Q: The target is bacterial 6,7-dimethyl-8-ribityllumazine synthase: MNQSSANTQLLDVKTQHIAFIHASWHTDIVLNCLEGFRTQMAESGYDIDKIDVFPVPGAYEIPLQAKLLAKTGQYAAIACSGLVVDGGIYRHDFVAQAVCTGLMQVQLETEVPVLTAVLTPHHFHDGDEHSEYFLRHFIKKGRELANACDGAIKLTASVKARIL

The starting design is an 89-residue minibinder: SNLSYLLNFYNTLKKGGYGEGVLVWDKMSEEDRKKADELAERLKNSDDPYEQLELIKQLREIFEKYVPEYMLKIFDYFIRKVERVIEEQ

In silico complex, binder last:
Amino acid sequence: MNQSSANTQLLDVKTQHIAFIHASWHTDIVLNCLEGFRTQMAESGYDIDKIDVFPVPGAYEIPLQAKLLAKTGQYAAIACSGLVVDGGIYRHDFVAQAVCTGLMQVQLETEVPVLTAVLTPHHFHDGDEHSEYFLRHFIKKGRELANACDGAIKLTASVKARIL
Amino acid sequence: SNLSYLLNFYNTLKKGGYGEGVLVWDKMSEEDRKKADELAERLKNSDDPYEQLELIKQLREIFEKYVPEYMLKIFDYFIRKVERVIEEQ
């Protein structure tokens, strides 16, 4: 592949939209993650006005919505936030595992990258609910998700270019 | 700014994406659609946190007639975020 073809494919990918699906519990945490995600994607050269946001009631809704969005062909990647593992309720760990398994299946079925952040607040231990520390921590998680998203988009585009 | 999340969410509702977004915009009255578009455009161009707060509250009031409770939490998050900006001035 020559340099001109590679540059064209990168521009096409960056003109596509990105979907961000988030659960609606722990809104401060998941939306701070989205803030970090948007900031880092902008620094990576993406048009943040093309990050479409999709709230869902809870984590169980994420895999189906990810599949429906992926099948539209409109999204270069789907990012998800809202997998919360609460140490006081171990049933949430099983929910997180089921959701992650479902999201992996969506990726494989649709060939659209699907990335997720597992967010683990510590509410009962030491008052780490100090807003500045808490906010920066989950903003950092959003930046990490964005880096993974950018990498997956570029890798997927590169592989598809070689086999077409 | 952080308010661009809210504006992108608003635009997603208008485009009729999958899920509940399609149902919301289609169910809104023509009057409410026009008012919401006016409020969103003013919010896009506002740098005054007192104006931003009022506009977000009015958008929330319109959408609370049409959206499930979990979607209103997005408006509530941005209301609190703007309130913190005001309090820190």

How does it sit on the target?

A: It has no reliable placement, so its contacts are unknown. All structures and binding changes here are computed from predicted interfaces, not measured. Each step makes replacements in the template, the best binder so far.

Q: Is binding predicted to improve with N2E, in a binder loop?

A: No, it stays about the same. The added negative charge leaves the placement unresolved, and the template stands.

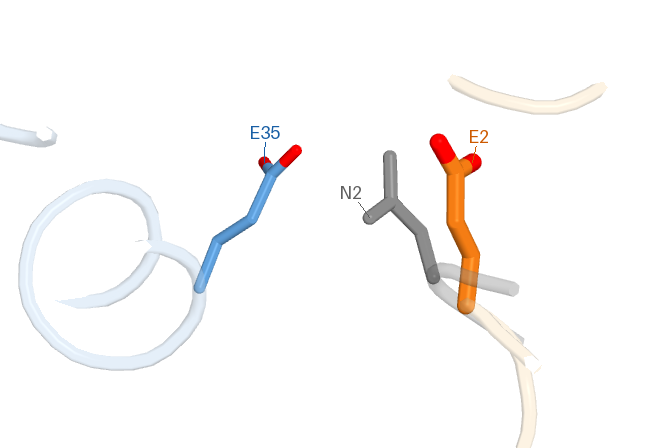
N2E with target Glu35, showing the old side chain gray, the new orange and target residues blue. Each close-up shows one of several predicted models, with close polar atoms joined by dashes; only those that persist from model to model count as bonds in the text.

Q: Is K15G, in the binder's first helix, predicted to be better, worse or the same?

A: Worse. Glycine may destabilize the helix, though there are no dependable contacts to consult.

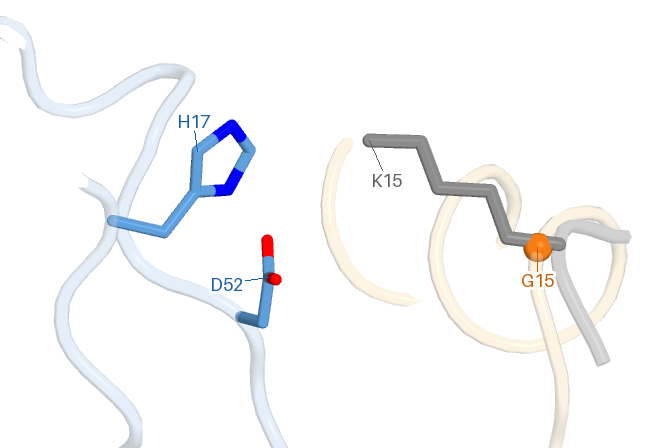
K15G with target His17 and Asp52.

Q: True or false: Y5P, N8Q and T12V, all in that helix, weaken predicted binding.

A: True, and the binder remains unplaced. Proline can disrupt a helix, but any of the three could be responsible.

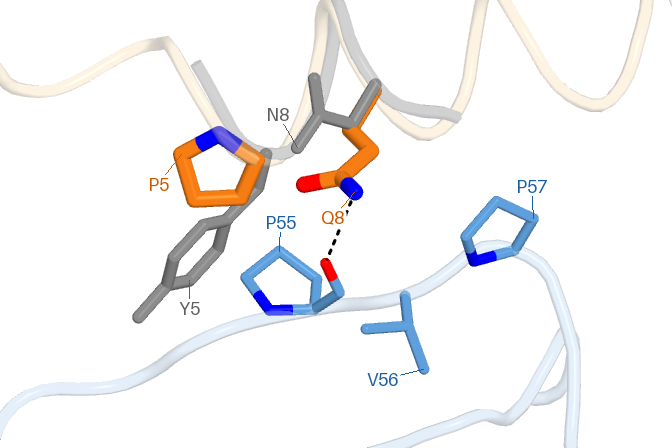
Y5P and N8Q, old binder overlaid on the new pose, with target Pro55, Val56 and Pro57.

Q: Does modelled binding improve with Y5M and N8H, plus Y70F in the fourth helix?

A: No, it worsens. Without a trustworthy pose, contacts cannot explain why.

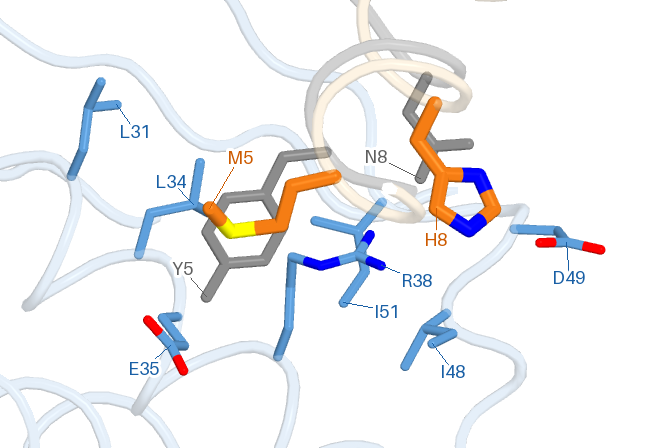
Y5M and N8H with target Leu34, Arg38 and Asp49.

Q: How does K15H with the fourth-helix replacement I74V compare?

A: Predicted binding is worse, and placement stays uncertain. Both side chains shorten and might lose reach, but their effects cannot be separated.

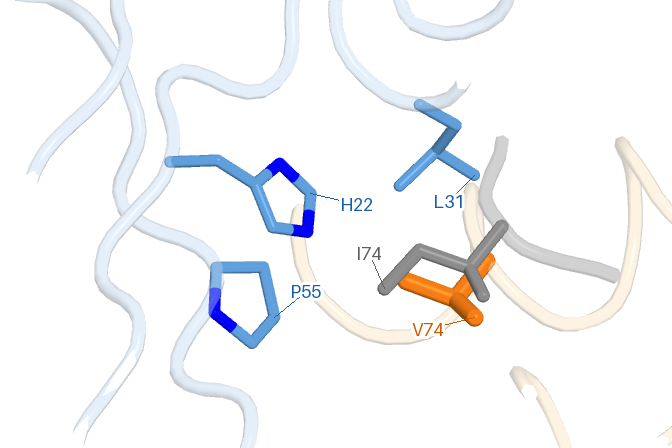
I74V with target His22, Leu31 and Pro55.

Q: True or false: S4R, in the first helix, weakens computed binding.

A: False; it barely shifts. A long, positive side chain here does not settle the pose.

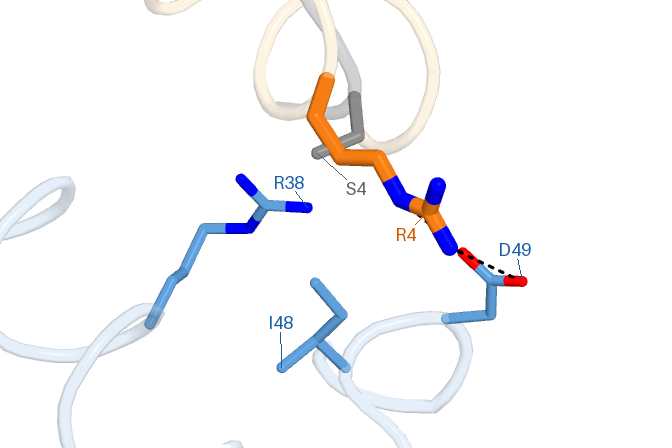
S4R with target Arg38, Ile48 and Asp49.

Q: Is binding expected to improve with Y77F, in the fourth helix?

A: No, it is about the same. Removing the hydroxyl yields no clear placement, and the starting design remains the template.

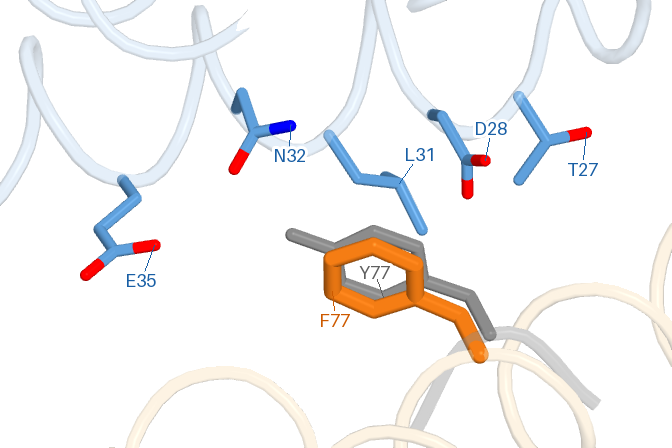
Y77F with target Asp28, Leu31 and Asn32.

Q: Is K15R together with Y77F better, worse or the same?

A: Better in the prediction, and both enter the template. The binder now has a defined pose. Its Arg15 forms a salt bridge with target Asp52, rests against target His17 and hydrogen-bonds to target Gln74 and Tyr75. Its Phe77 lies against target Asp28 and Leu31. Since Y77F alone changes little, arginine probably drives the gain, its branched, charged tip offering more hydrogen bonds than lysine's.

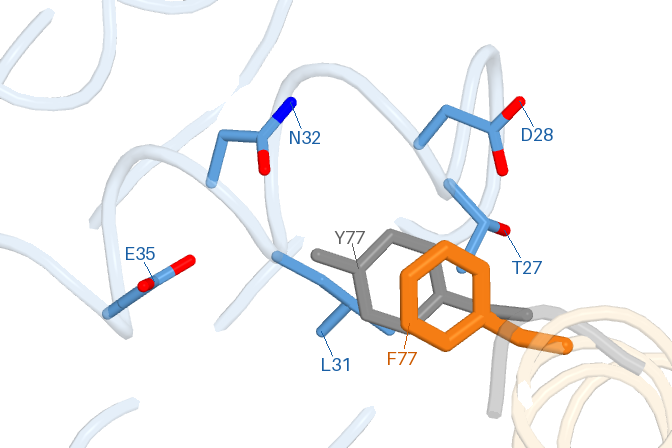
Y77F with target Thr27, Asp28 and Leu31.

Q: Binder Tyr18, in a loop, touches target Thr72. True or false: Y18F weakens predicted binding.

A: False; it hardly moves. The ring meets target Phe54 and Leu69 as well as Thr72, but this extra packing brings no clear benefit, so tyrosine stays.

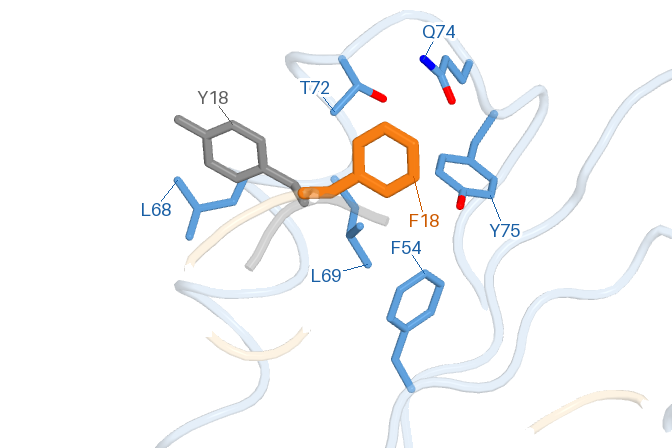
Y18F with target Phe54, Leu69 and Thr72.

Q: Binder Arg15 engages target His17, Asp52, Gln74 and Tyr75. Does R15G improve modelled binding?

A: No, it is far worse, and the pose becomes uncertain. Glycine cannot supply the salt bridge or side-chain hydrogen bonds, which suggests that arginine anchors the interface.

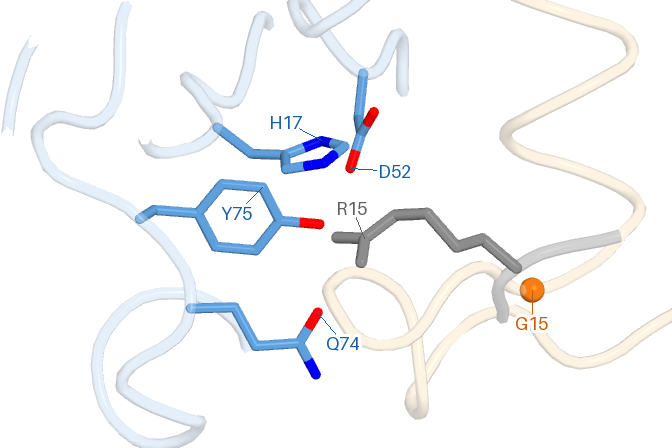
R15G overlaid on the earlier pose, with target His17, Asp52, Gln74 and Tyr75.

Q: Binder Tyr5 hydrogen-bonds to target His22 and touches target Leu31, Leu34 and Val53, while binder loop residues Glu20 and Val22 have no lasting contacts. How do Y5L, E20P and V22G fare together?

A: Predicted binding is better, and all three are kept. Binder Leu5 meets target Leu34 and Arg38, binder Pro20 meets target Gln65, and the glycine has no regular partner. Binder Phe9 and Ile74 also gain contacts with target Val53 and His22, respectively. The smaller leucine may let its neighbours settle closer, but no replacement is tested alone.

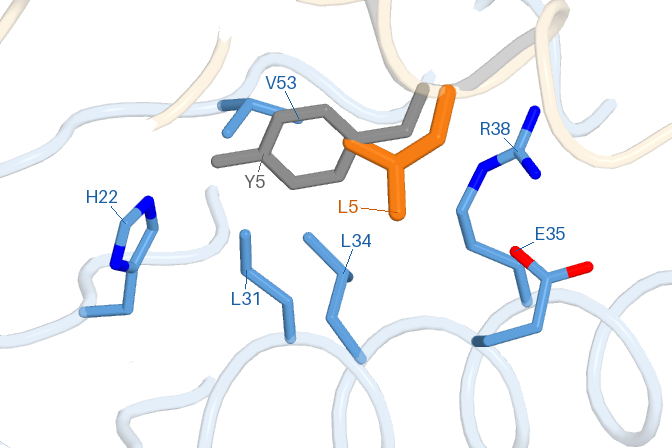
Y5L with target His22, Leu34, Arg38 and Val53.

Q: Binder Phe77 now rests on target Thr27, Asp28 and Leu31. True or false: F77E weakens computed binding.

A: True, greatly, and no reliable pose remains. The likely cost is losing the ring against target Leu31 while bringing negative charge near target Asp28.

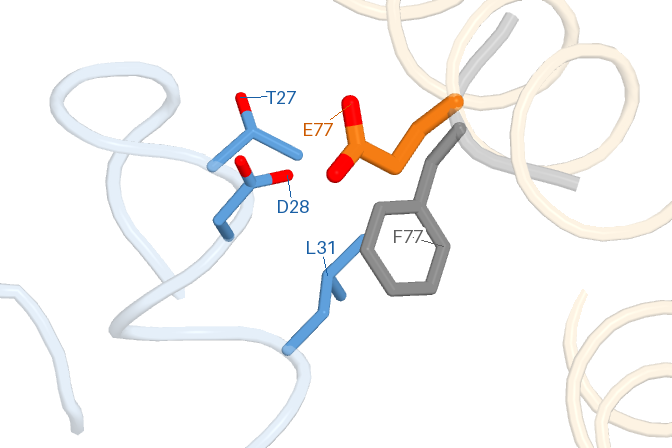
F77E overlaid on the earlier pose, with target Thr27, Asp28 and Leu31.

Q: Binder Phe9, in the first helix, touches Val53 and Pro55 on a target strand. Is binding predicted to improve with F9Y?

A: Yes, and it joins the template. Tyrosine keeps the same partners, while binder Phe77 loses touch with target Thr27. These contacts do not explain the gain.

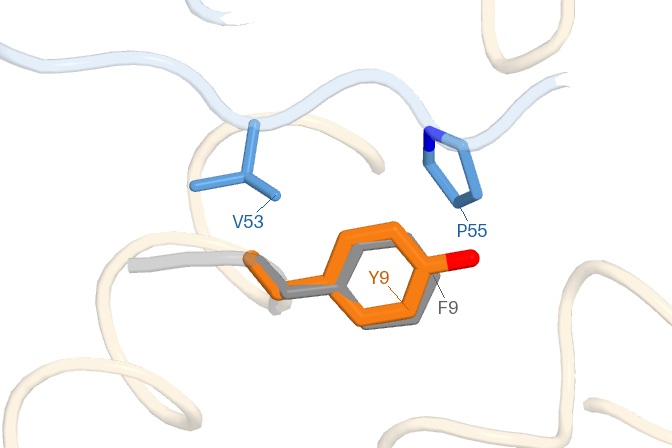
F9Y with target Val53 and Pro55.

Q: Binder Arg15 holds target His17, Asp52 and Gln74, and binder Tyr70 covers target Ser24, Pro55, Val56 and Pro57. Is R15Y with Y70Q better, worse or the same?

A: Far worse in the prediction, with no dependable placement. Losing the salt bridge could suffice, as R15G suggests, so the cost of removing the ring at position 70 is unknown.

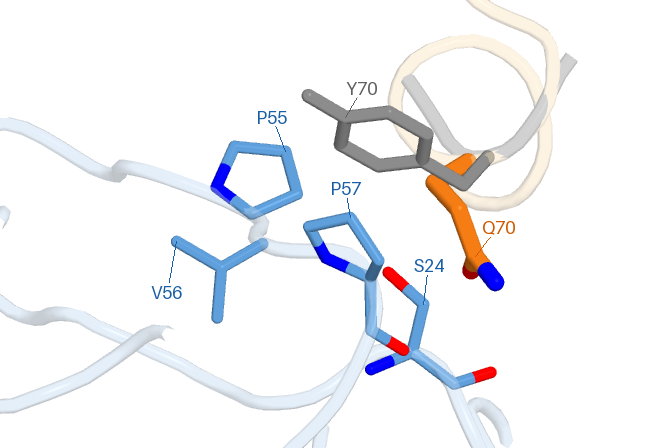
Y70Q overlaid on the earlier pose, with target Ser24, Pro55, Val56 and Pro57.

Q: In this template, binder Pro20 touches target Phe54. True or false: P20Y weakens modelled binding.

A: False, it strengthens, and the replacement is kept. The new tyrosine has no persistent target contact, but binder Tyr18 gains a hydrogen bond to target Gln65 and packing against target Leu69. The benefit may be indirect, with the loop rearranging once proline's constraint is gone.

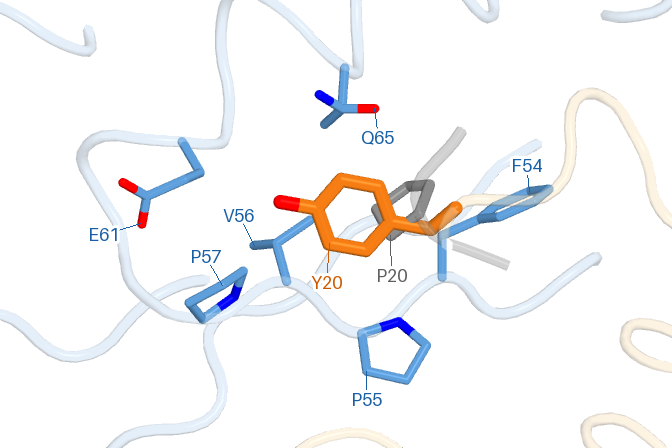
P20Y with target Phe54, Glu61 and Gln65.

Q: Binder Leu5 sits against Leu34, Glu35 and Arg38 on a target helix. Is binding expected to improve with L5F?

A: No, it is far worse, and the placement is no longer clear. A rigid ring may fit this template poorly, though an earlier one accommodates tyrosine here, so size alone is an incomplete explanation.

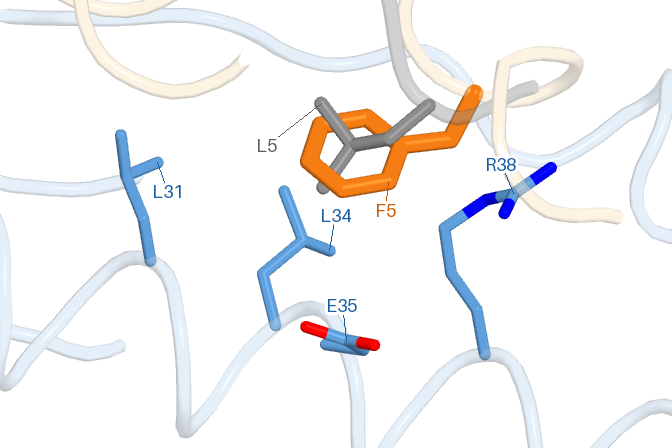
L5F with target Leu31, Leu34, Glu35 and Arg38.

Q: Binder Tyr20 lacks a consistent partner, and binder Phe77 touches target Asp28 and Leu31. How does Y20E with F77Y compare?

A: Predicted binding is about the same, so the template stands. Binder Glu20 also lacks a partner, while binder Tyr77 keeps the packing and adds a hydrogen bond to target Asn32. Either ring seems acceptable at 77, and tyrosine may be dispensable at 20, though opposing effects could cancel.

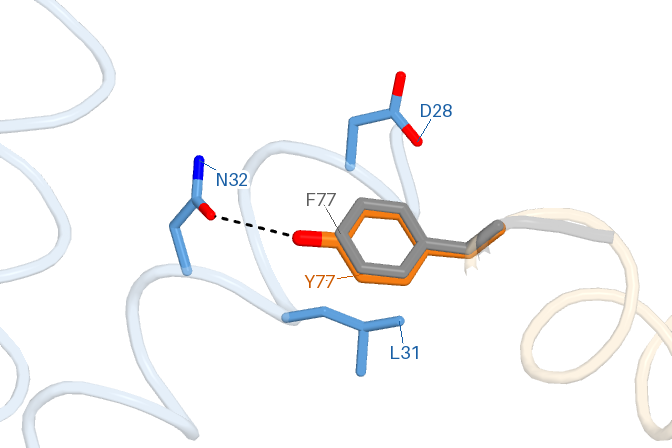
F77Y with target Asp28, Leu31 and Asn32.

Q: Which design is best overall?

A: The one carrying Y5L, F9Y, K15R, E20Y, V22G and Y77F. It has a confidently modelled interface and is predicted to bind far better than the start.

Its sequence is: SNLSLLLNYYNTLKRGGYGYGGLVWDKMSEEDRKKADELAERLKNSDDPYEQLELIKQLREIFEKYVPEYMLKIFDFFIRKVERVIEEQ

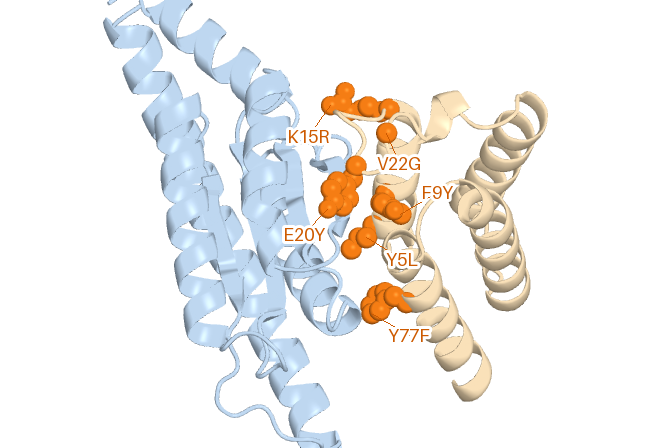
The final complex, with the target pale blue, the binder pale orange and side chains that differ from the start as orange spheres.

Q: What does this target want from a binder?

A: The predictions favor an interface carried by the binder's first and fourth helices. The clearest preferences are arginine at 15, pairing with target Asp52 amid hydrogen bonds; an aromatic ring at 77, against target Asp28 and Leu31; and leucine at 5, against target Leu34, Glu35 and Arg38. They also favor tyrosine at 9, over target Val53 and Pro55, and a loop that lets binder Tyr18 reach target Gln65 and Leu69.

Other contacts have less certain value. Binder Ser4 and Asn8 hydrogen-bond to target Arg38, and binder Asn8, Thr12 and Lys73 to the target's backbone. Binder Tyr70 covers target Pro55 through Pro57, and binder Ile74 meets target His22 and Leu31.

The predictions argue against giving up arginine at 15, placing glutamate at 77, or exchanging leucine for phenylalanine at 5.